# Designing a minibinder against an Escherichia coli endonuclease

The surface this binder covers, on an uncharacterized endonuclease from Escherichia coli, is formed by helices and their neighbouring loops. Aromatic and methionine side chains run through its middle, with charged residues around them. The binder is an 83-residue miniprotein that meets this surface with its first and second helices. All structures and binding outcomes here are computational estimates, and none has been measured.

Target sequence, possibly one domain of the protein: DIHGRVVRVLDGDTIEVMDSRKAVRIRLVNIDAPEKKQDYGRWSTDMMKSLVAGKTVTVTYFQRDRYGRILGQVYAPDGMNVNQFMVRAGAAWVYEQYNTDPVLPVLQNEARQQKRGLWSDADPVPPWIWRHRK

Starting binder sequence: SKLKKELNEVRLFIADSFFLIMKEIKKLKSPEKRKKFNKLAKKLMGFFIKEGSKVKSGTKSLEEVIKIIREKRDKKIDEIRKQ

Predicted structure:
Amino acid sequence: DIHGRVVRVLDGDTIEVMDSRKAVRIRLVNIDAPEKKQDYGRWSTDMMKSLVAGKTVTVTYFQRDRYGRILGQVYAPDGMNVNQFMVRAGAAWVYEQYNTDPVLPVLQNEARQQKRGLWSDADPVPPWIWRHRK
Amino acid sequence: SKLKKELNEVRLFIADSFFLIMKEIKKLKSPEKRKKFNKLAKKLMGFFIKEGSKVKSGTKSLEEVIKIIREKRDKKIDEIRKQ
């Protein structure tokens, strides 16, 4: 596990954590936040900042992606699962096809039913679709 | 646990409150006013987080914290709508 201070929040699903003396880039596994230029992307980033910026977090992981980022579950100092909270608040989508956390689809459904965050739109565009439209 | 549930509830309320403020800011026609109120909204988010932590410490009840946040949120939304 990594235990370290968050030194940078890049967007709603990517942060940098100080691991000993080097910053390590963490991609929150199983979720995909709206892009910064996408509707609700700025809000999603600000939500991540409010949860973790400047705080010591715990990151659990089993792999890196092809860009060298750690694909991880991020836990706030009080043990809250940040990946799950982002979905529950409507601040990120679940990658249904690759998802390994059975709680996430339940939380996404809750967020949809409550019209939270990105689900306040009638026809929200997933970030993986948004990225290919440009 | 009860405390974990209450912490999750206040965090969701804070997230929704911040979302509503940002939606109102987005309706402003002036880019300068949007930039101004986005800065104020981020400061207010800091207040919400600090207030919410009082549920964890037991200093205030969940109900009192939610009331304080709601009142501050609603006042800010009214201020934005008057722009």
């Amino acid at each position: 596990d990594i235990h370290g201070r968050v030194v940078r929040v890049l967007d709603g699903d990517t942060i940098e954590v100080m691991d000993s003396r080097k910053a390590v880039r963490i991609r929150l596994v199983n979720i995909d936040a709206p892009e910064k230029k996408q509707d609700y992307g700025r809000w999603s980033t600000d939500m991540m900042k409010s949860l973790v910026a400047g705080k010591t977090v715990t990151v659990t992981y089993f792999q890196r992606d092809r860009y060298g980022r750690i694909l991880g579950q991020v836990y706030a100092p009080d043990g809250m699962n940040v990946n799950q909270f982002m979905v529950r608040a409507g601040a990120a989508w679940v990658y249904e096809q690759y998802n390994t956390d059975p709680v996430l689809p339940v939380l996404q459904n809750e967020a949809r039913q409550q019209k939270r965050g990105l689900w306040s739109d009638a026809d929200p565009v997933p970030p993986w679709i948004w990225r290919h439209r440009k | 646990s009860k405390l974990k549930k209450e912490l999750n509830e206040v965090r969701l309320f804070i997230a929704d409150s911040f979302f509503l403020i940002m939606k109102e800011i987005k309706k402003l026609k002036s880019p300068e006013k949007r930039k101004k109120f986005n800065k104020l909204a981020k400061k207010l988010m800091g207040f919400f987080i600090k207030e919410g932590s009082k549920v964890k410490s037991g200093t205030k009840s969940l109900e009192e914290v939610i009331k304080i946040i709601r009142e501050k949120r609603d006042k800010k939304i009214d201020e934005i709508r008057k722009q």

Mutations always refer to the binder. Each variant is made from, and compared with, the best design so far, called the parent.

## The Asp46 edge and the face of helix 1

Compared with the parent, the binder carrying K42A shows a predicted loss of affinity. Lys42, on helix 2, forms a salt bridge with the target's Asp46 while lying near its like-charged Arg42. Alanine removes both the attraction and the repulsion, and the result suggests that the lysine is worth keeping on balance.

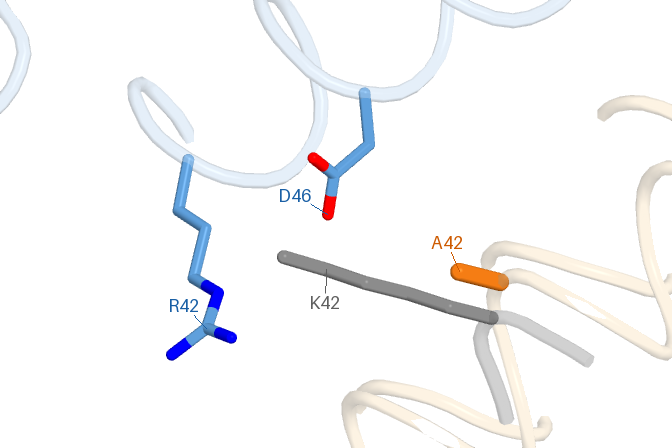
K42A beside target Arg42 and Asp46, with the old side chain gray, the new one orange and target residues blue. The close-ups each come from a single predicted structure, whose polar contacts are dashed; the text counts only contacts that most of the models share.

The R11K+L12K+K23N variant shows greatly reduced predicted binding, and it cannot be placed on the target with confidence. All these positions are on helix 1. In the parent, Arg11 pairs with target Asp78 and rests against Met80 and Phe85, Leu12 nestles among target Phe85, Arg88, Ala89 and Arg116, and Lys23 only grazes target Ser120. A lysine in a greasy site flanked by arginines is a plausible culprit, though its effect is not isolated.

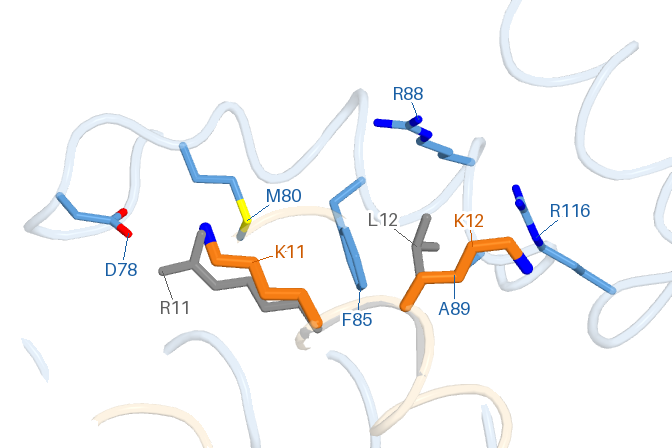
R11K and L12K laid onto the parent's pose, near target Asp78, Met80, Phe85, Arg88, Ala89 and Arg116.

For A15V, binding is expected to fall steeply. Ala15, on helix 1, lies against the target's Met47, and with valine no reliable binding arrangement emerges. The helix probably approaches the target too closely here to accept a branched side chain.

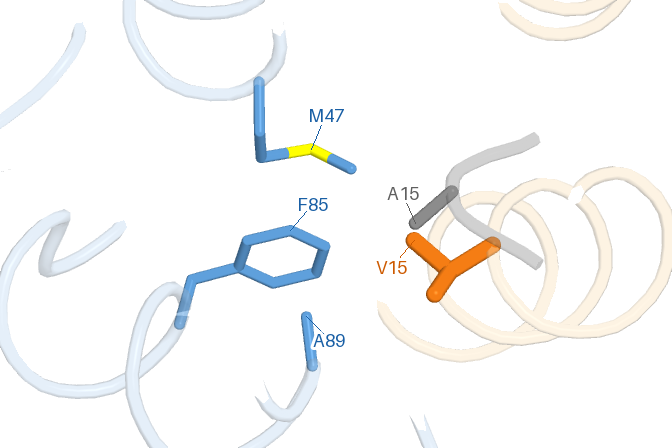
A15V with target Met47, Phe85 and Ala89.

The binder carrying L12A+F18L+K26L suffers a large loss of predicted affinity. Ala12 only skims the target, Leu18 meets target Met47 in place of Trp43 and Asp46, and Leu26 gives up the salt bridge to target Asp39. The whole binder shifts, drawing its Phe19 away from target Tyr40 and Trp43. New polar links from its Asn8 and Asp16 to target Arg88 and Arg116 apparently cannot compensate.

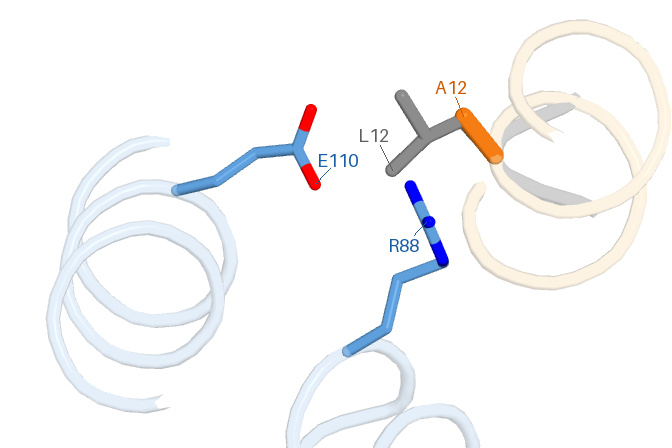
L12A near target Arg88 and Glu110, with the old binder laid onto the new pose.

## The margins, near Arg42, Phe85 and Asp78

The N38Y variant shows improved binding in the model and becomes the parent. Asn38, on helix 2, has no lasting contact with the target. Tyrosine reaches across, lies against target Arg42 and Asp46, and hydrogen bonds to Asp46. A ring tipped with a hydroxyl seems well suited to this charged edge, since it can both cover side chains and offer the carboxylate a partner.

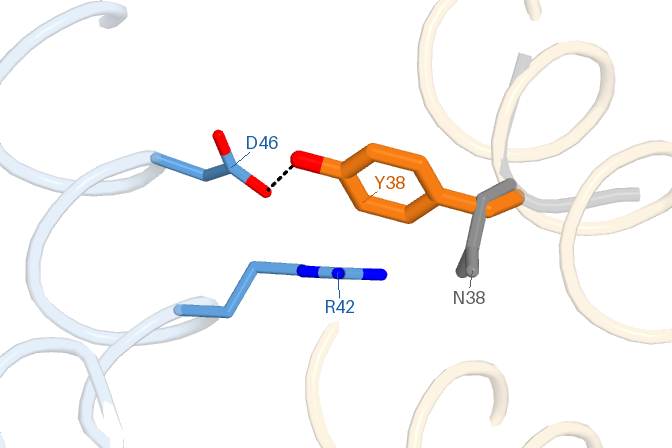
N38Y with target Arg42 and Asp46.

For L12M+K23Q+Y38F, predicted binding drops sharply. Met12 keeps the leucine's neighbours, while Gln23 loses a faint touch on target Ser120. Phe38 still meets target Arg42 but no longer engages Asp46, and the binder's Met22 slips off Arg42. The missing hydroxyl may contribute, as may methionine's greater flexibility, but the mutations cannot be judged separately.

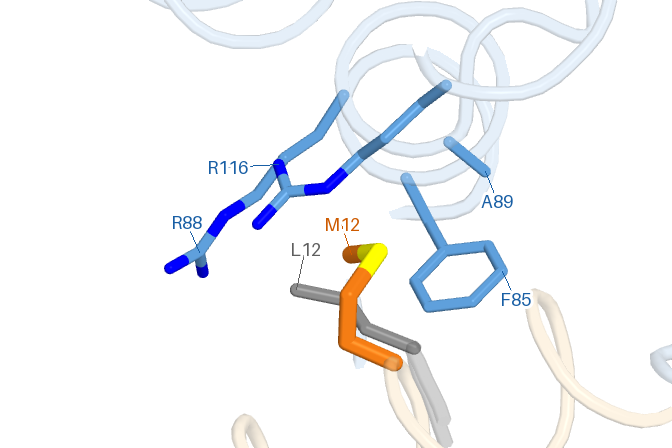
L12M among target Phe85, Arg88, Ala89 and Arg116.

With N8L, the binder gains predicted affinity, and the mutation is carried forward alongside N38Y. Asn8, early in helix 1, just brushes the target's Arg88. Leucine settles against both Arg88 and Phe85, probably extending the nonpolar patch that the binder's Leu12 covers one turn away.

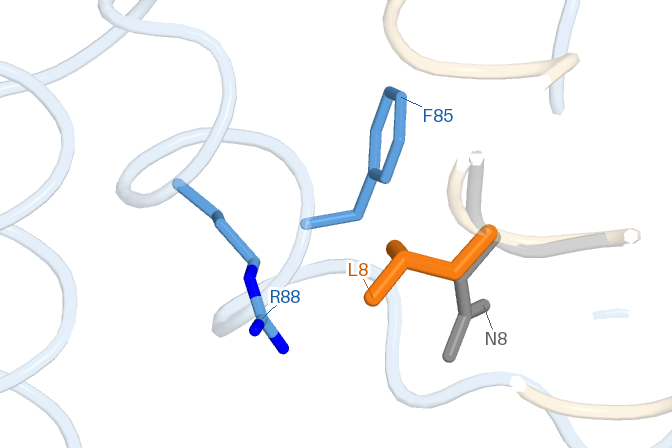
N8L with target Phe85 and Arg88.

The K56N variant shows essentially unchanged predicted binding and is not kept. Lys56, on helix 2, has only a glancing contact with target Asp78, and asparagine has none that persists. Opposite charges at such loose range appear to add little.

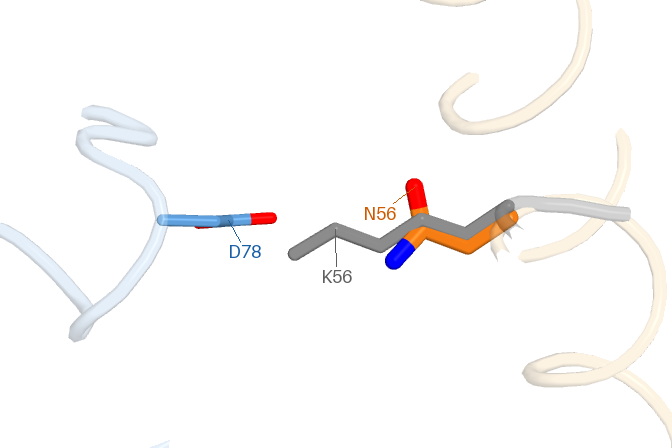
K56N near target Asp78.

## Along the helix bearing Trp43, Asp46 and Met47

For A15P+F18Y+F19L, binding is expected to hold about level, so the parent stays. Pro15 lies against target Trp43 and Met47, with a backbone hydrogen bond to Trp43, and Tyr18 adds a hydrogen bond to target Asp46. Leu19 keeps the phenylalanine's contacts with target Tyr40, Trp43 and Gly117 but leaves Ser120, which now bonds to the binder's Lys23. Meanwhile the binder's Leu8 and Met45 part from target Phe85 and Met47, respectively. Gains and losses may cancel, particularly as proline tends to strain a helix.

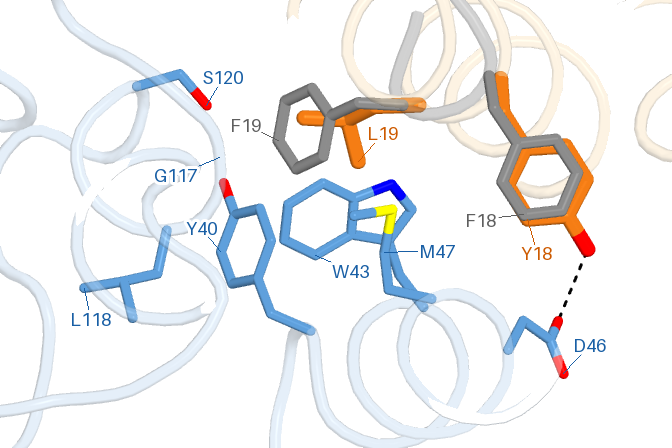
F18Y and F19L with target Tyr40, Trp43, Asp46, Met47, Gly117 and Ser120.

On the current parent, A15V brings a large loss of predicted affinity, as it did on the starting design. This time valine has a modelled position, touching target Trp43, Phe85 and Ala89 as well as Met47. However, the binder's Leu12, Phe18 and Met22 lose their respective contacts with target Ala89, Asp46 and Arg42. Despite new polar links elsewhere, the extra bulk seems to wedge the helix out of its seat.

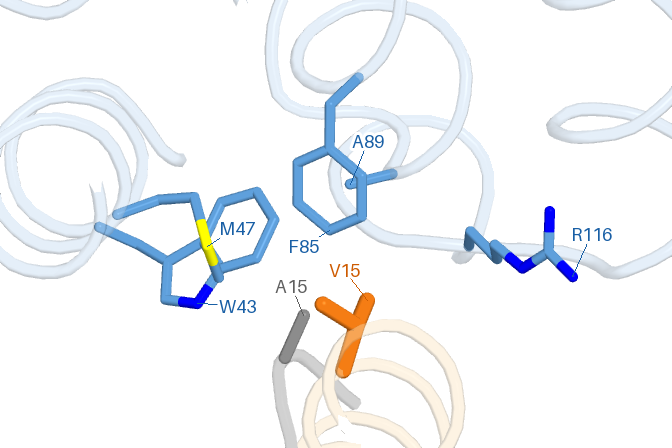
A15V among target Trp43, Met47, Phe85, Ala89 and Arg116.

The A15Y variant shows much weaker binding in the model. Tyrosine stretches beyond target Met47 to Ser50, Leu51 and Phe85, with a hydrogen bond to Ser50 and a backbone one to Trp43. In exchange, the binder's Met22 leaves target Trp43 and its Met45 leaves Met47. As with valine, a richer set of local contacts appears to come at the expense of the surrounding fit.

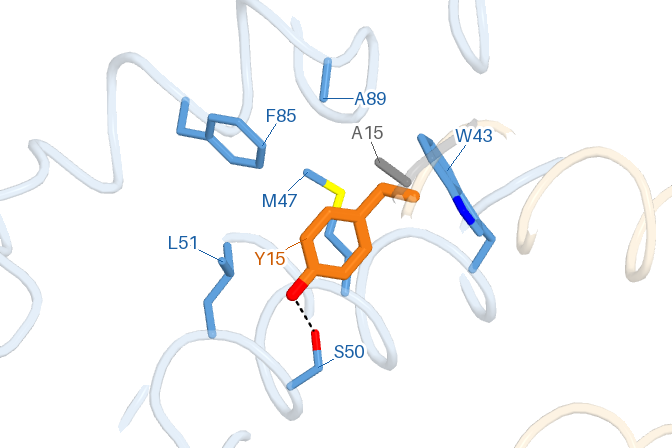
A15Y among target Trp43, Met47, Ser50, Leu51, Phe85 and Ala89.

For K42A on this parent, binding is expected to fall. Lys42 now has only marginal contact with target Asp46, yet without it the binder's Tyr38 loses both its hydrogen bond and its packing there. Binder Met45 picks up target Ser50, to no net benefit. The lysine may help organize this acidic edge even when it forms no direct salt bridge.

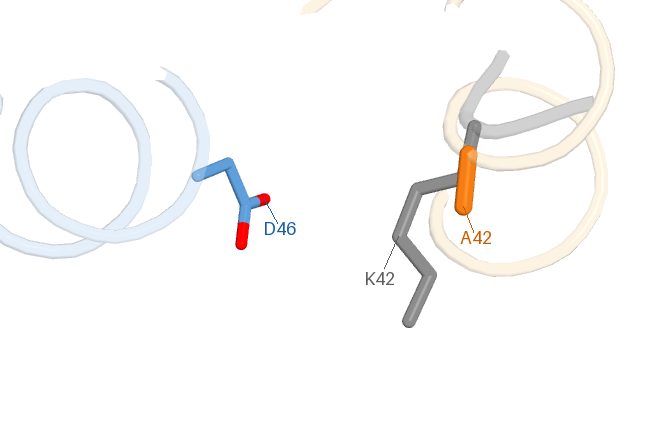
K42A near target Asp46.

The binder carrying F19L+M45L+I49V shows a gain in predicted affinity and becomes the parent. Leu19 retains target Tyr40, Trp43 and Gly117 while releasing Ser120. On helix 2, Leu45 spans target Met47 and Ser50, as the shorter Val49 draws back from Ser50. The binder's Phe18 gains target Met47, and its Lys23 rests on target Tyr40 and hydrogen bonds to Ser120. Smaller side chains may let the helices settle more snugly, but no single mutation can take the credit.

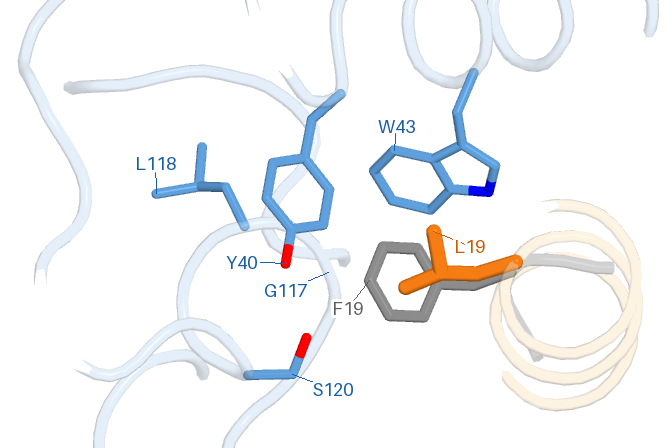
F19L with target Tyr40, Trp43, Gly117, Leu118 and Ser120.

## The Phe85 and Trp43 patches

The L12A variant shows severely reduced predicted binding, with no dependable placement on the target. Alanine cannot fill the space that Leu12 occupies among target Phe85, Arg88, Ala89 and Arg116. Because this mutation stands alone, it points to the leucine as an anchor.

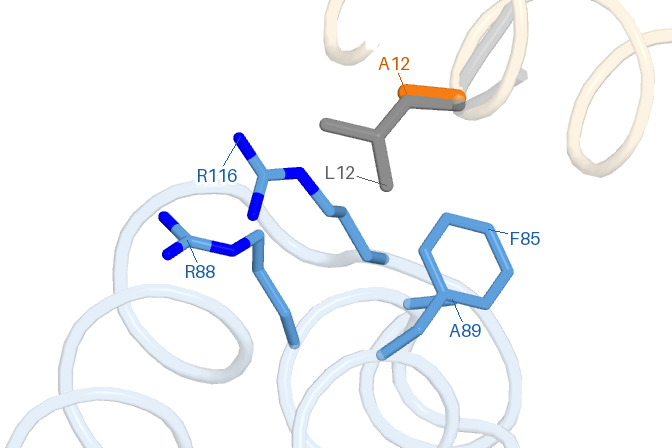
L12A laid onto the parent's pose, among target Phe85, Arg88, Ala89 and Arg116.

For F18I, the model expects a steep fall in binding. Phe18, on helix 1, covers target Trp43, Asp46 and Met47, whereas isoleucine reaches only Met47. The binder's Tyr38 also loses its hydrogen bond to Asp46, and its Lys42 comes near the target's like-charged Lys49. A flat ring probably covers this stretch in a way that a branched aliphatic group cannot.

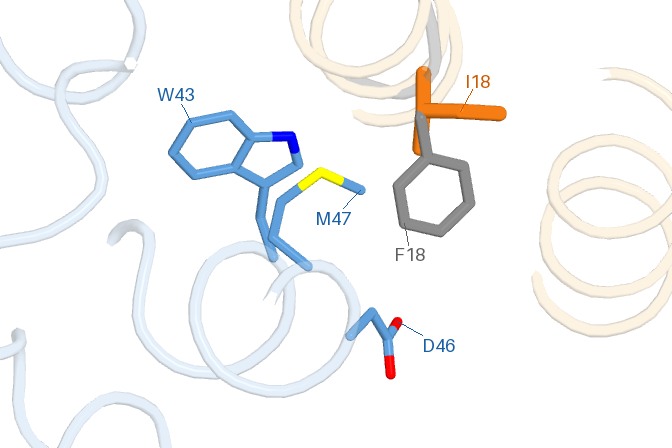
F18I with target Trp43, Asp46 and Met47.

Relative to the parent, the binder carrying L12W loses much of its predicted affinity. No trustworthy pose is found, so there are no new contacts to inspect. Tryptophan is presumably too large for the leucine's site beside target Phe85 and Ala89, which suggests that shape matters here as well as hydrophobicity.

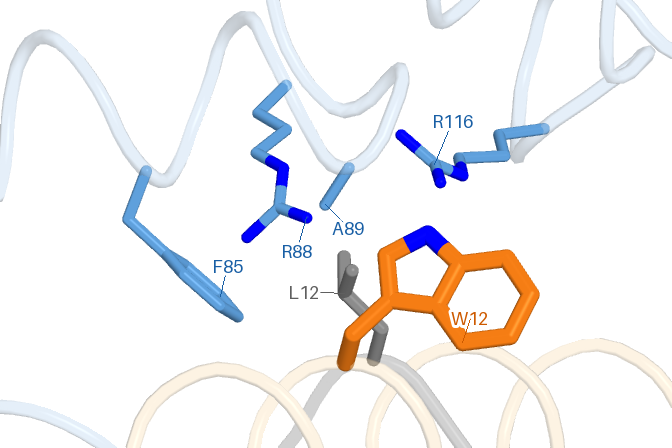
L12W with target Phe85, Arg88, Ala89 and Arg116.

The L8F+R11W+L12V variant shows far poorer predicted binding. Phe8 adds target Met80 to the leucine's contacts, but Trp11 trades the Asp78 salt bridge and Met80 for target Leu51, keeping Phe85. Val12 retains only target Arg116, and the binder's Phe18 and Leu45 both come off target Met47. The added rings apparently do not make up for a lost charge pair and an underfilled anchor site, though the individual costs are unknown.

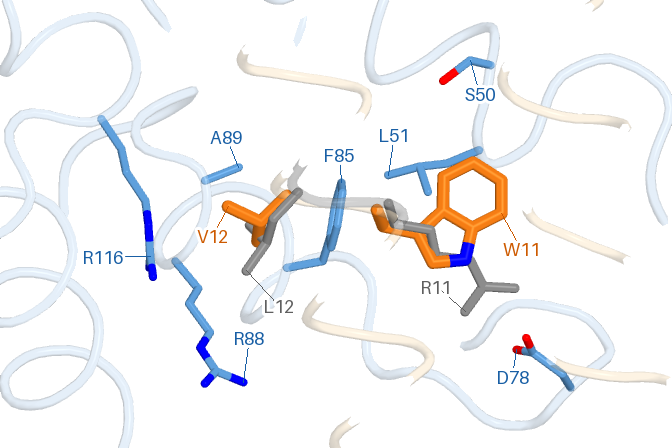
R11W and L12V with target Leu51, Asp78, Phe85, Arg88, Ala89 and Arg116.

For F18Y+L19V+K26R, predicted binding stays about the same, and the parent is retained. Tyr18 hydrogen bonds to target Asp46 but leaves Met47, and Val19 keeps target Tyr40 and Trp43 but leaves Gly117. Arg26 pairs with target Asp121 as well as Asp39, while the binder's Lys23 and Asp16 form salt bridges to target Asp121 and Arg116, respectively. These exposed charge pairs may merely offset the lost packing and the lost backbone hydrogen bond between binder Ala15 and target Trp43.

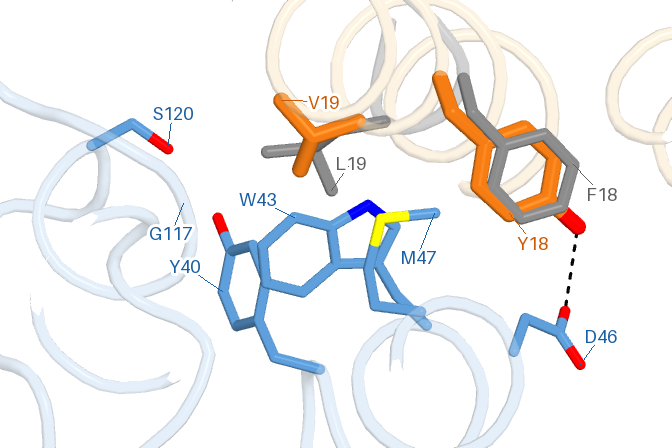
F18Y and L19V with target Tyr40, Trp43, Asp46, Met47, Gly117 and Ser120.

## The resulting interface

The best design overall is N8L+F19L+N38Y+M45L+I49V. Its interface is modelled with confidence, and it is predicted to bind far better than the starting design.

Final binder sequence: SKLKKELLEVRLFIADSFLLIMKEIKKLKSPEKRKKFYKLAKKLLGFFVKEGSKVKSGTKSLEEVIKIIREKRDKKIDEIRKQ

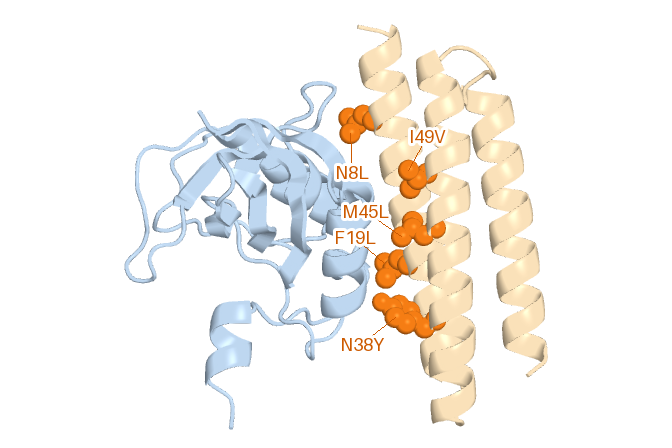
The whole final complex, with the target pale blue, the binder pale orange and side chains that differ from the start as orange spheres.

The predictions favor a closely fitted helix 1. Binder position 12 calls for leucine against target Phe85, Arg88, Ala89 and Arg116, supported by another leucine at 8. Position 15 is best left as alanine, with proline tolerated in one combination. Position 18 needs an aromatic ring over target Trp43 and Asp46. Position 19 accepts a medium-sized hydrophobic residue against target Tyr40 and Trp43, and the favored leucine comes together with binder Leu45 and Val49 near target Met47 and Ser50.

At the edges, the predictions favor tyrosine at binder position 38 and lysine at 42, both facing target Asp46. Binder Arg11 and Lys26 supply salt bridges to target Asp78 and Asp39 and are sensible to keep, although neither is tested alone. The changes to avoid are shrinking or enlarging the binder's Leu12, putting valine or tyrosine at 15, removing the ring at 18 and trimming Lys42. On this target, an extra contact seems worthwhile only if the central packing survives it.